The starting design is a 64-residue helical minibinder, and the prediction cannot place it on its target with any confidence. That target is a DUF4476 domain-containing protein from Prevotellaceae.

Target sequence: MKKLFIILALVCMSVLSTSAQEIYDEVRRIEKEAKAFANDTKNNLEARKIATFKYDAIYYLIDKASQEPLFSEYELGVQTNAMIEFVNLFVSKLSTLKKNKDKDMLKAVFRTATINNSLFNDVDKEVIYSYVDNENFITQFSLDTDWPKALAEVQSK

Starting binder: MSSEEVNELIFNRAVELARRVKELEEEGRADEALETAQKLRVFLFMLRKRGAPELAEYVERILQ

Modelled complex:
């Protein structure tokens, strides 16, 4: 197992943050760390692709939250933490598999969980799916998902 | 699908949405225009992330 996945797994926001501004600042810090990791060509390519997805997912959440009057900074923090846990769980399980068929099944199960649980109902899902499928992400997860629900779905088995 | 083909797909849909926003605004359908504009902002993000800011700027000019 590569050290770089452990580094990505350590980036998680405290659930006990005390103010909306502290939560937002923490989410921005995690976004910047993922972007910096993804842009550093010294890092392993697959780990960089995972960090790219984390960056895109956080950026998507921040952008949609800025447009949604009932989507608080607390909820942004909850979604960001759950996304990180979801991706870390995926990577952890993927690292234990040797057969491509087993890897493909894991990818399908995790992708399906992100598709089943749309967060923002007004999003053109066909464009999001085309984007994530063609960014050559190893994850191909939907950017528009309720991450706690998607996480719970993959944790139930 | 090539990188240029993906950018064209996103761009063409963004243009359609920008024209739809203007149409909805002219018809006084503010809630639908807002919903459509939210989709458009996501597409503009995607174009910029993929290194095509000029396409995103073109779409934004349609809204002016």
């Amino acid at each position: 197992m590569k050290k770089l996945f452990i580094i990505l797994a350590l980036v998680c926001m405290s659930v006990l943050s005390t103010s909306a501004q502290e939560i937002y600042d923490e989410v921005r810090r995690i976004e910047k760390e993922a972007k910096a990791f993804a842009n550093d060509t010294k890092n392993n390519l697959e780990a960089r692709k995972i960090a790219t997805f984390k960056y895109d997912a956080i950026y998507y959440l921040i952008d949609k939250a800025s447009q949604e009057p009932l989507f608080s900074e607390y909820e942004l923090g909850v979604q960001t933490n759950a996304m990180i846990e979801f991706v870390n769980l995926f990577v952890s399980k993927l690292s234990t598999l040797k057969k491509n068929k087993d890897k493909d099944m894991l990818k399908a199960v995790f992708r399906t969980a992100t598709i089943n649980n749309s967060l923002f109902n007004d999003v053109d899902k066909e464009v999001i799916y085309s984007y994530v499928d063609n960014e050559n992400f190893i994850t191909q997860f939907s950017l528009d998902t309720d991450w706690p629900k998607a996480l719970a779905e993959v944790q139930s088995k | 699908m090539s990188s240029e083909e993906v950018n064209e797909l996103i761009f063409n849909r963004a243009v359609e949405l920008a024209r739809r926003v203007k149409e909805l605004e002219e018809e006084g359908r503010a809630d639908e225009a807002l919903e459509t504009a939210q989709k458009l902002r996501v597409f503009l993000f995607m174009l910029r992330k993929r290194g095509a800011p000029e396409l995103a700027e073109y779409v934004e000019r349609i809204l002016q």

Every structure and outcome here is computed, with nothing measured in a laboratory. Each mutant is made from the running best and compared with it, and its edits are dropped unless it takes that place. Edited residues belong to the binder, and the residues they touch, numbered 56 and above, belong to the target.

The first mutant makes Gln38→Arg and Arg50→Gln in helix 2, where neither old residue has a reliable contact to describe. The modelled interaction gets much stronger, and this becomes the running best. A defined pose appears, with Arg38 forming a salt bridge to the target's Glu68, while Gln50 rests against Tyr131 and hydrogen-bonds to Asn136 and Gln140. The new charge pair, the shorter neutral amide or both could be responsible.

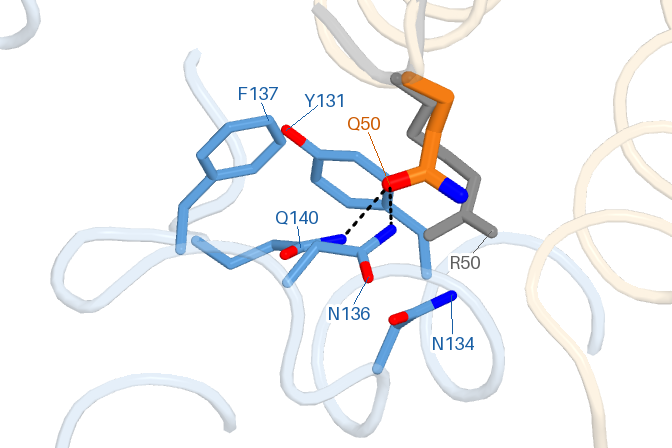
Arg50→Gln near Tyr131, Asn136 and Gln140, with the old binder laid onto the new pose, the old side chain gray, the new one orange and target residues blue. Here and below, any dashes link polar atoms that lie close in one sampled model; the text goes by what most predictions agree on, which may be fewer bonds.

Glu35→Ile, Arg41→Lys and Phe43→Val all fall in helix 2. Glu35 touches the target's Leu119, Arg41 lies against Tyr60 and pairs with Asp63, and Phe43 covers Asp124, Val127 and Ile128. The calculation strongly disfavors this mutant and finds no dependable pose. Valine may be too small to replace the ring, although the other edits could contribute.

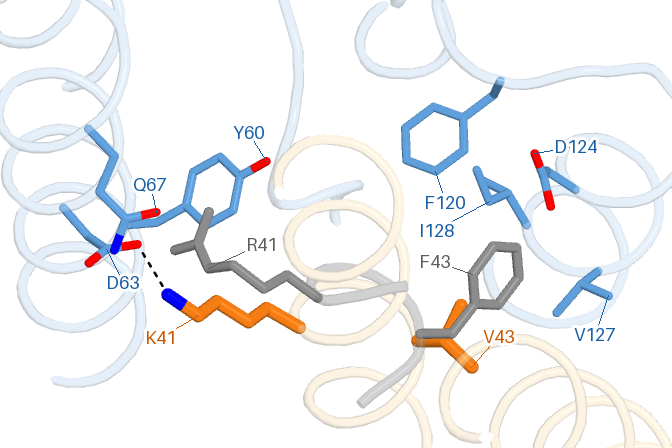
Arg41→Lys and Phe43→Val, with the target's Tyr60, Asp63, Val127 and Ile128.

Next come Val6→His, Arg41→Ser and Met46→Ile. Val6, in helix 1, meets the target's Ser130; in helix 2, Arg41 engages Tyr60 and Asp63, and Met46 leans on Tyr131. The combination is predicted to be very damaging, and the placement becomes uncertain. Serine cannot keep the salt bridge, and the other replacements may fit their sites poorly.

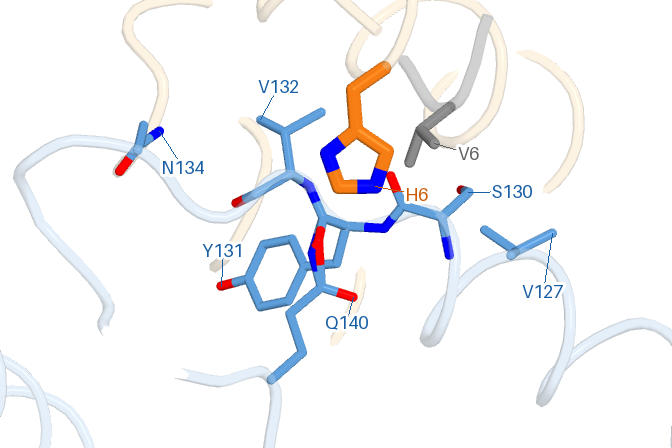
Val6→His beside the target's Val127, Ser130 and Tyr131.

Another mutant carries Ile10→Leu, Lys39→Arg and Met46→Ala. Ile10 in helix 1 touches the target's Val127 and shares Tyr131 with Met46, while Lys39 in helix 2 runs along Leu119 and Phe120 and pairs with Asp124. The modelled interaction gets far weaker. Yet the new residues keep the same partners; elsewhere, the binder's Gln50 loses its hydrogen bond to Gln140 and its Lys49 settles against Asp56. Alanine probably covers less of Tyr131, but the contacts do not readily explain so large a drop.

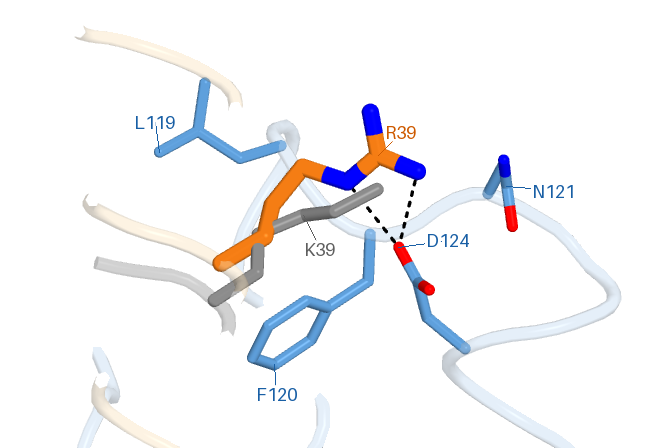
Lys39→Arg among the target's Leu119, Phe120 and Asp124.

Leu9→Phe, Arg13→Ala and Lys49→Ala span both helices. In helix 1, Leu9 grazes the target's Val127 and Ser130, and Arg13 lies across Val123 and Val127 while pairing with Asp124. Lys49, in helix 2, pairs with Asp56. This mutant is heavily disfavored by the calculation. The binder shifts, and Phe9 meets Glu126, Val127 and Ser130, but both salt bridges vanish, Phe43 leaves Ile128 and Gln50 loses its bond to Gln140. The added ring apparently cannot offset those losses.

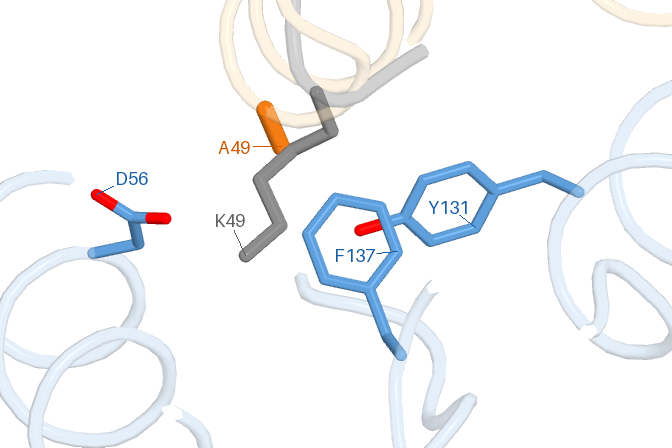
Lys49→Ala near the target's Asp56 and Tyr131.

Phe45→Tyr and Met46→Tyr alter neighbors in helix 2, the former touching the target's Asp56 and Leu143 and the latter Tyr131. Severe damage is predicted, with no clear pose remaining. A hydroxyl may be awkward to bury at 45, or a rigid ring may crowd the space that flexible methionine fills.

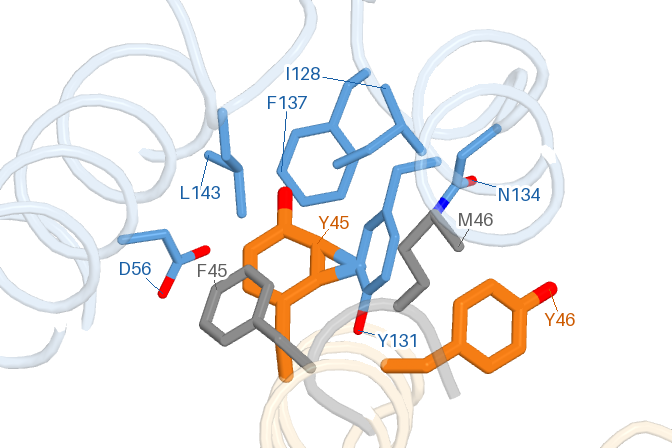
Phe45→Tyr and Met46→Tyr, with the target's Asp56, Tyr131 and Leu143.

Phe43→Ile and Met46→Ile replace the ring over the target's Asp124, Val127 and Ile128 and the side chain against Tyr131. The modelled interaction weakens sharply and loses its defined geometry. Both replacements are hydrophobic, which suggests that shape matters too: isoleucine branches next to the backbone and has less reach.

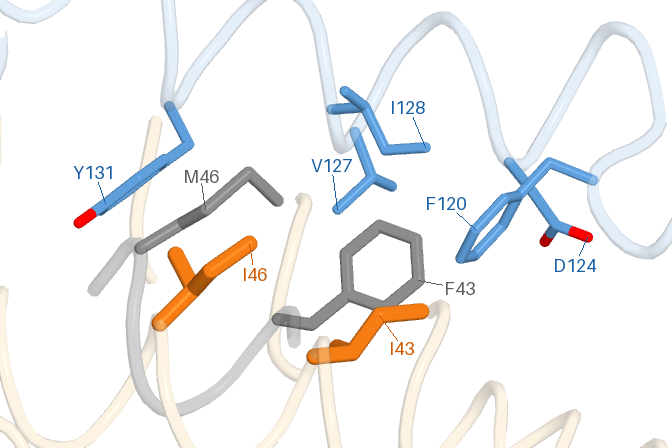
Phe43→Ile and Met46→Ile facing the target's Val127, Ile128 and Tyr131.

Glu35→Val, Lys39→Glu and Arg41→Asn change a contact with the target's Leu119 and the salt bridges to Asp124 and Asp63, respectively. The calculation disfavors them by a wide margin and cannot settle the binder. A likely cause is the loss of positive charge facing these aspartates, with Glu39 adding repulsion.

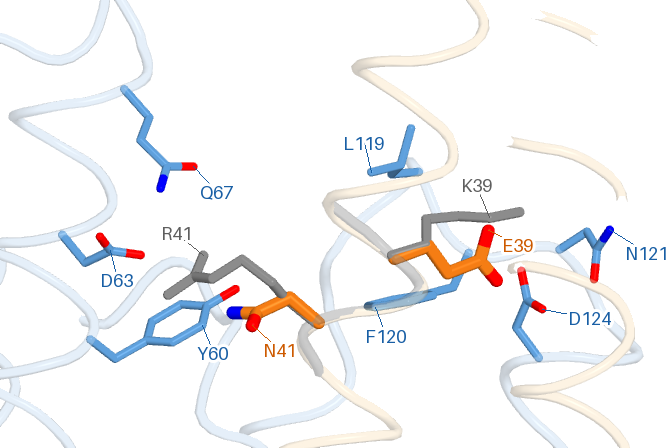
Lys39→Glu and Arg41→Asn laid onto the earlier pose, near the target's Asp124 and Asp63.

In the mutant with Leu9→Met and Lys39→Asp, the old leucine only brushes the target's Val127 and Ser130, whereas the lysine engages Leu119, Phe120 and Asp124. The pair is predicted to be highly damaging. No trustworthy pose results, plausibly because aspartate is too short for lysine's packing and puts like charges together.

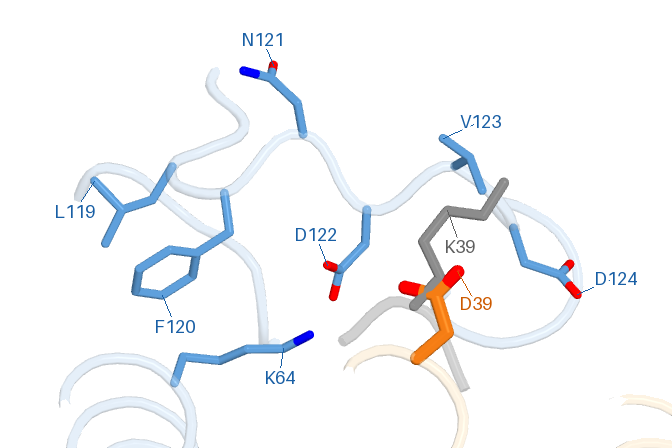
Lys39→Asp beside the target's Leu119, Phe120 and Asp124.

Leu9→Tyr, Glu35→Ile and Lys39→Arg revisit the light contact with the target's Val127 and Ser130 and the patch around Leu119, Phe120 and Asp124. The result is a much weaker modelled interaction, without a reliable placement. Keeping a positive charge at 39 is not enough here; arginine's broader tip or either companion edit may disturb the fit.

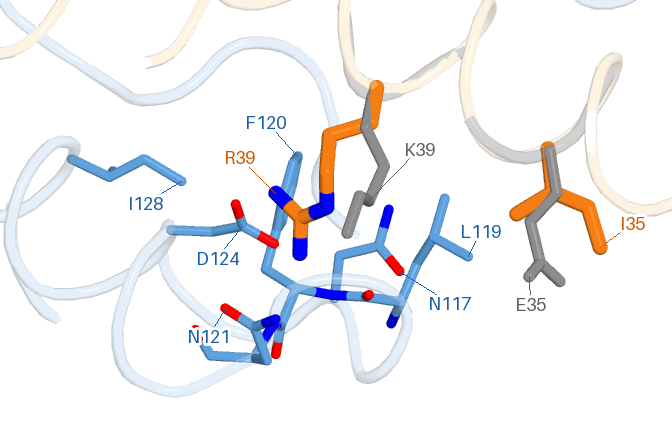
Lys39→Arg and Glu35→Ile laid onto the earlier pose, near the target's Leu119, Phe120 and Asp124.

Val6→Thr, Arg41→Phe and Val42→Trp follow. Val6 touches the target's Ser130, Arg41 engages Tyr60 and Asp63, and its helix 2 neighbor Val42 meets Phe120 and Asp144. The set is predicted to be highly advantageous and joins Arg38 and Gln50 in the running best. Thr6 adds a hydrogen bond to Ser130. Phe41 gives up the salt bridge and lies along Tyr60, Asp63, Lys64 and Gln67. Trp42 keeps valine's partners and also reaches Tyr60, Ile128, Tyr131, Ser142 and Leu143, while the binder's Phe43 lets go of Ile128. The large indole probably fills a partly aromatic hollow that valine leaves open, though this mutant does not separate the three edits.

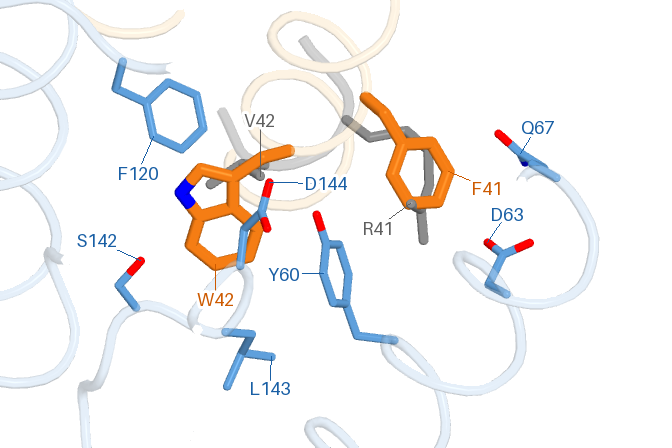
Val42→Trp and Arg41→Phe, with the target's Tyr60, Asp63, Phe120 and Leu143.

Ser3→Leu and Arg13→Tyr sit in helix 1. Ser3 hydrogen-bonds to the target's Asn134 and Asn136, and Arg13 crosses Val123 and Val127 and pairs with Asp124. The calculation strongly disfavors the mutant, leaving its position unresolved. Leucine's side chain cannot hydrogen-bond and tyrosine has no positive charge, so lost polar anchors are a plausible cause.

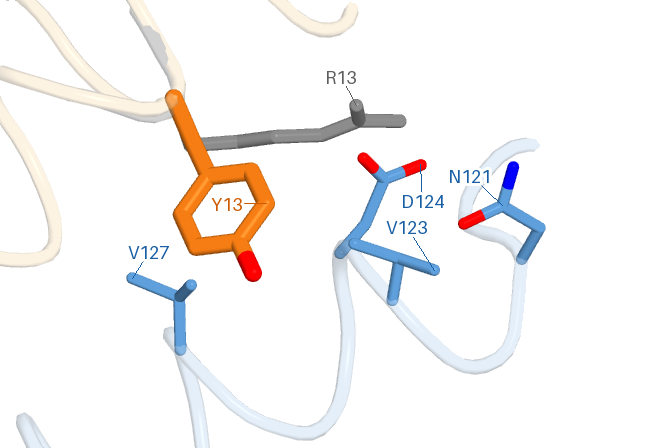
Arg13→Tyr laid onto the earlier pose, near the target's Val123, Asp124 and Val127.

Arg13→Gln, Lys39→Arg and Phe41→Leu change both salt-bridge partners of the target's Asp124, along with the ring beside Tyr60 and Gln67. The modelled interaction becomes far weaker, and no pose is convincing. Neutralizing position 13 and shrinking 41 may both be costly, and Arg39 again appears only alongside other edits.

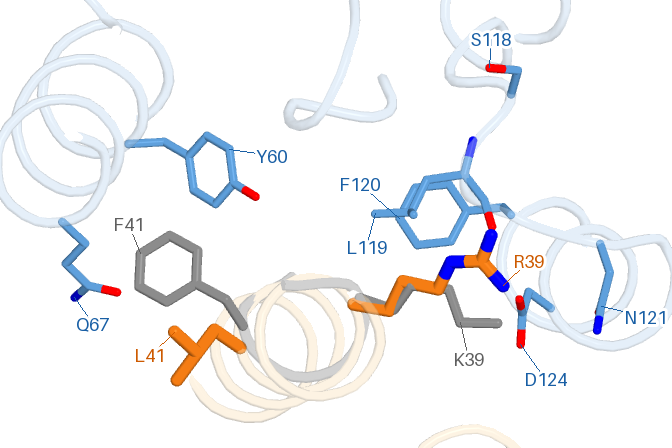
Phe41→Leu and Lys39→Arg laid onto the earlier pose, with the target's Tyr60, Gln67, Phe120 and Asp124.

Phe41→Arg and Trp42→Val restore two starting residues while keeping Thr6. The outgoing rings share the target's Tyr60, with Phe41 extending to Gln67 and Trp42 to Phe120, Tyr131 and Leu143. This reversal is predicted to be very damaging. The binder stays docked, with Arg41 pairing with Asp63 and Glu68 and Phe43 regaining Ile128, but Val42 reaches only Phe120 and Asp144. Thr6 alone therefore cannot match the running best. Aromatic packing seems worth more here than salt bridges, although each ring's share remains unknown.

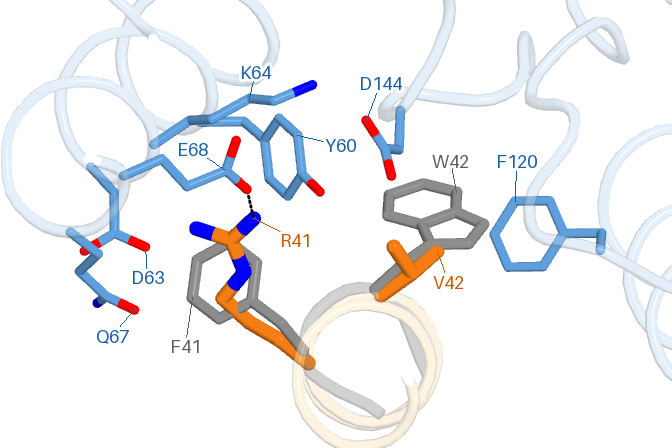
Trp42→Val and Phe41→Arg among the target's Asp63, Glu68, Phe120 and Asp144.

Phe41→Leu and Met46→Leu affect the contacts with the target's helix around Tyr60 and with Tyr131. The mutant is greatly disfavored by the calculation and has no secure pose. Leucine is nonpolar, but may lack the flat face or the flexible reach that these sites prefer.

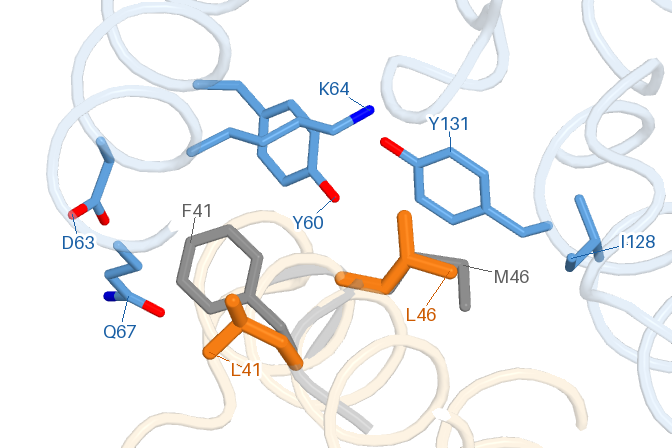
Phe41→Leu and Met46→Leu laid onto the earlier pose, near the target's Tyr60, Lys64 and Tyr131.

Met1→Tyr, Arg13→Tyr and Trp42→Arg come together. Met1, in the terminal loop, skims the target's Ser130, Arg13 pairs with Asp124, and Trp42 nestles among Tyr60, Phe120 and Leu143. A steep weakening of the modelled interaction follows, and the docking becomes doubtful. Putting a charge in tryptophan's largely nonpolar surroundings is probably costly, on top of the missing salt bridge at 13.

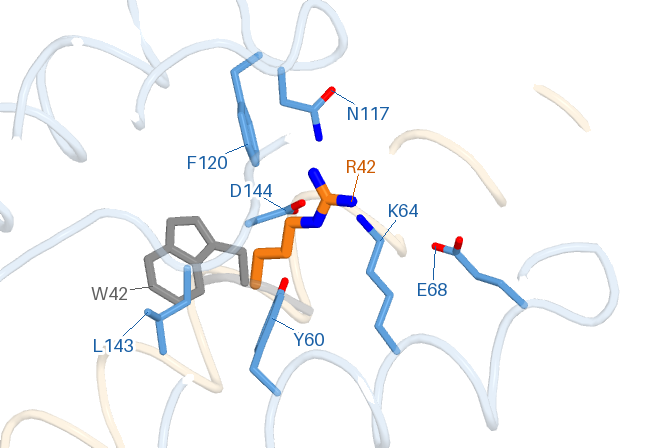
Trp42→Arg laid onto the earlier pose, with the target's Tyr60, Phe120, Leu143 and Asp144.

Arg13→Tyr, Leu17→Asp and Phe43→Tyr surround the target's Asp124. Arg13 pairs with it, Leu17 in helix 1 just reaches it, and Phe43 touches it along with Phe120 and Val127. The predicted damage is large, and the binder finds no definite seat. Removing a positive charge and adding a negative one near an aspartate likely creates repulsion.

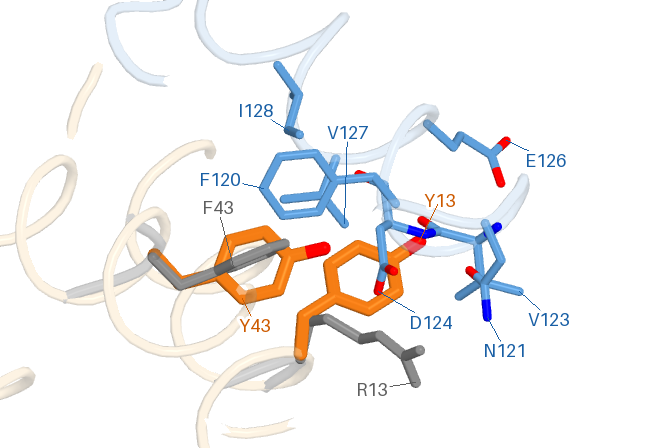
Arg13→Tyr and Phe43→Tyr laid onto the earlier pose, near the target's Phe120, Asp124 and Val127.

Ser3→Thr, Arg13→Lys and Gln50→Asn each preserve a chemical class. Ser3 bonds to the target's Asn134 and Asn136, Arg13 pairs with Asp124, and Gln50 touches Tyr131 and bonds to Gln140. The calculation strongly disfavors the set and gives no assured pose. Polar contacts depend on distance and angle, so small changes in length or branching may be enough to break them.

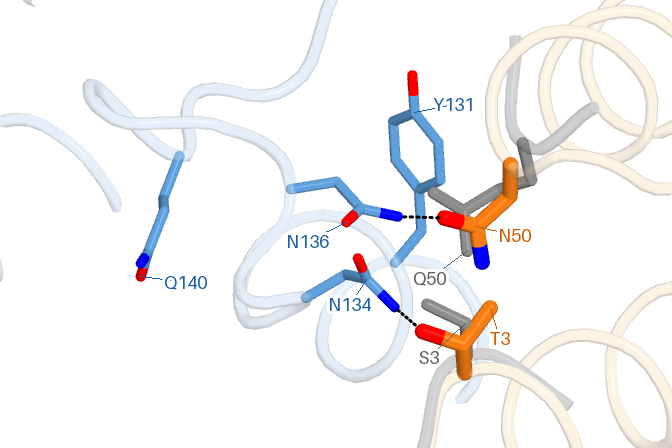
Gln50→Asn and Ser3→Thr beside the target's Tyr131, Asn134, Asn136 and Gln140.

The best design overall carries Val6→Thr, Gln38→Arg, Arg41→Phe, Val42→Trp and Arg50→Gln. Its modelled interaction is far stronger than that of the start, and its interface is confidently predicted.

Final binder: MSSEETNELIFNRAVELARRVKELEEEGRADEALETARKLFWFLFMLRKQGAPELAEYVERILQ

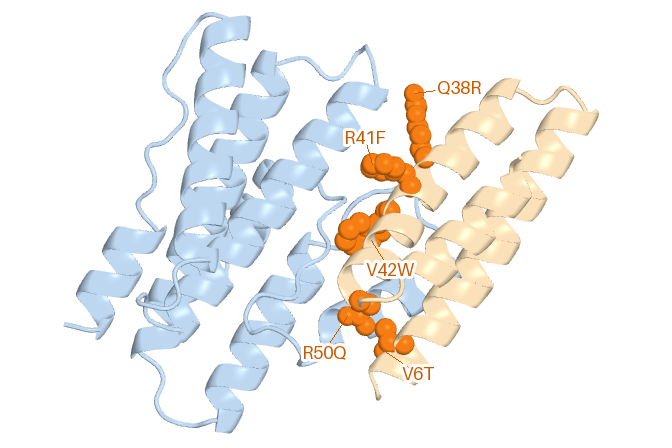
The final complex, with the target pale blue, the binder pale orange and side chains that differ from the start as orange spheres.

Against this target, the predictions favor an aromatic center on binder helix 2: Phe41 along the target's Tyr60 helix, and Trp42 among Tyr60, Phe120, Tyr131 and Leu143. The binder's Ile10, Phe43, Phe45 and Met46 extend that nonpolar surface. Around it, they favor positive side chains facing target aspartates, with Arg13 and Lys39 at Asp124 and Lys49 at Asp56. Neutral polar binder residues supply hydrogen bonds: Ser3 to Asn134 and Asn136, Thr6 to Ser130, and Gln50 to Gln140. Arg38 is retained but is not among the final interface contacts.

The calculations argue against acids at binder position 39, loss of Arg13, smaller side chains in place of the rings at 41 to 43, and replacement of Met46. Even conservative swaps deserve caution. Because every mutant combines edits, these preferences are firmer for groups of residues than for any single position.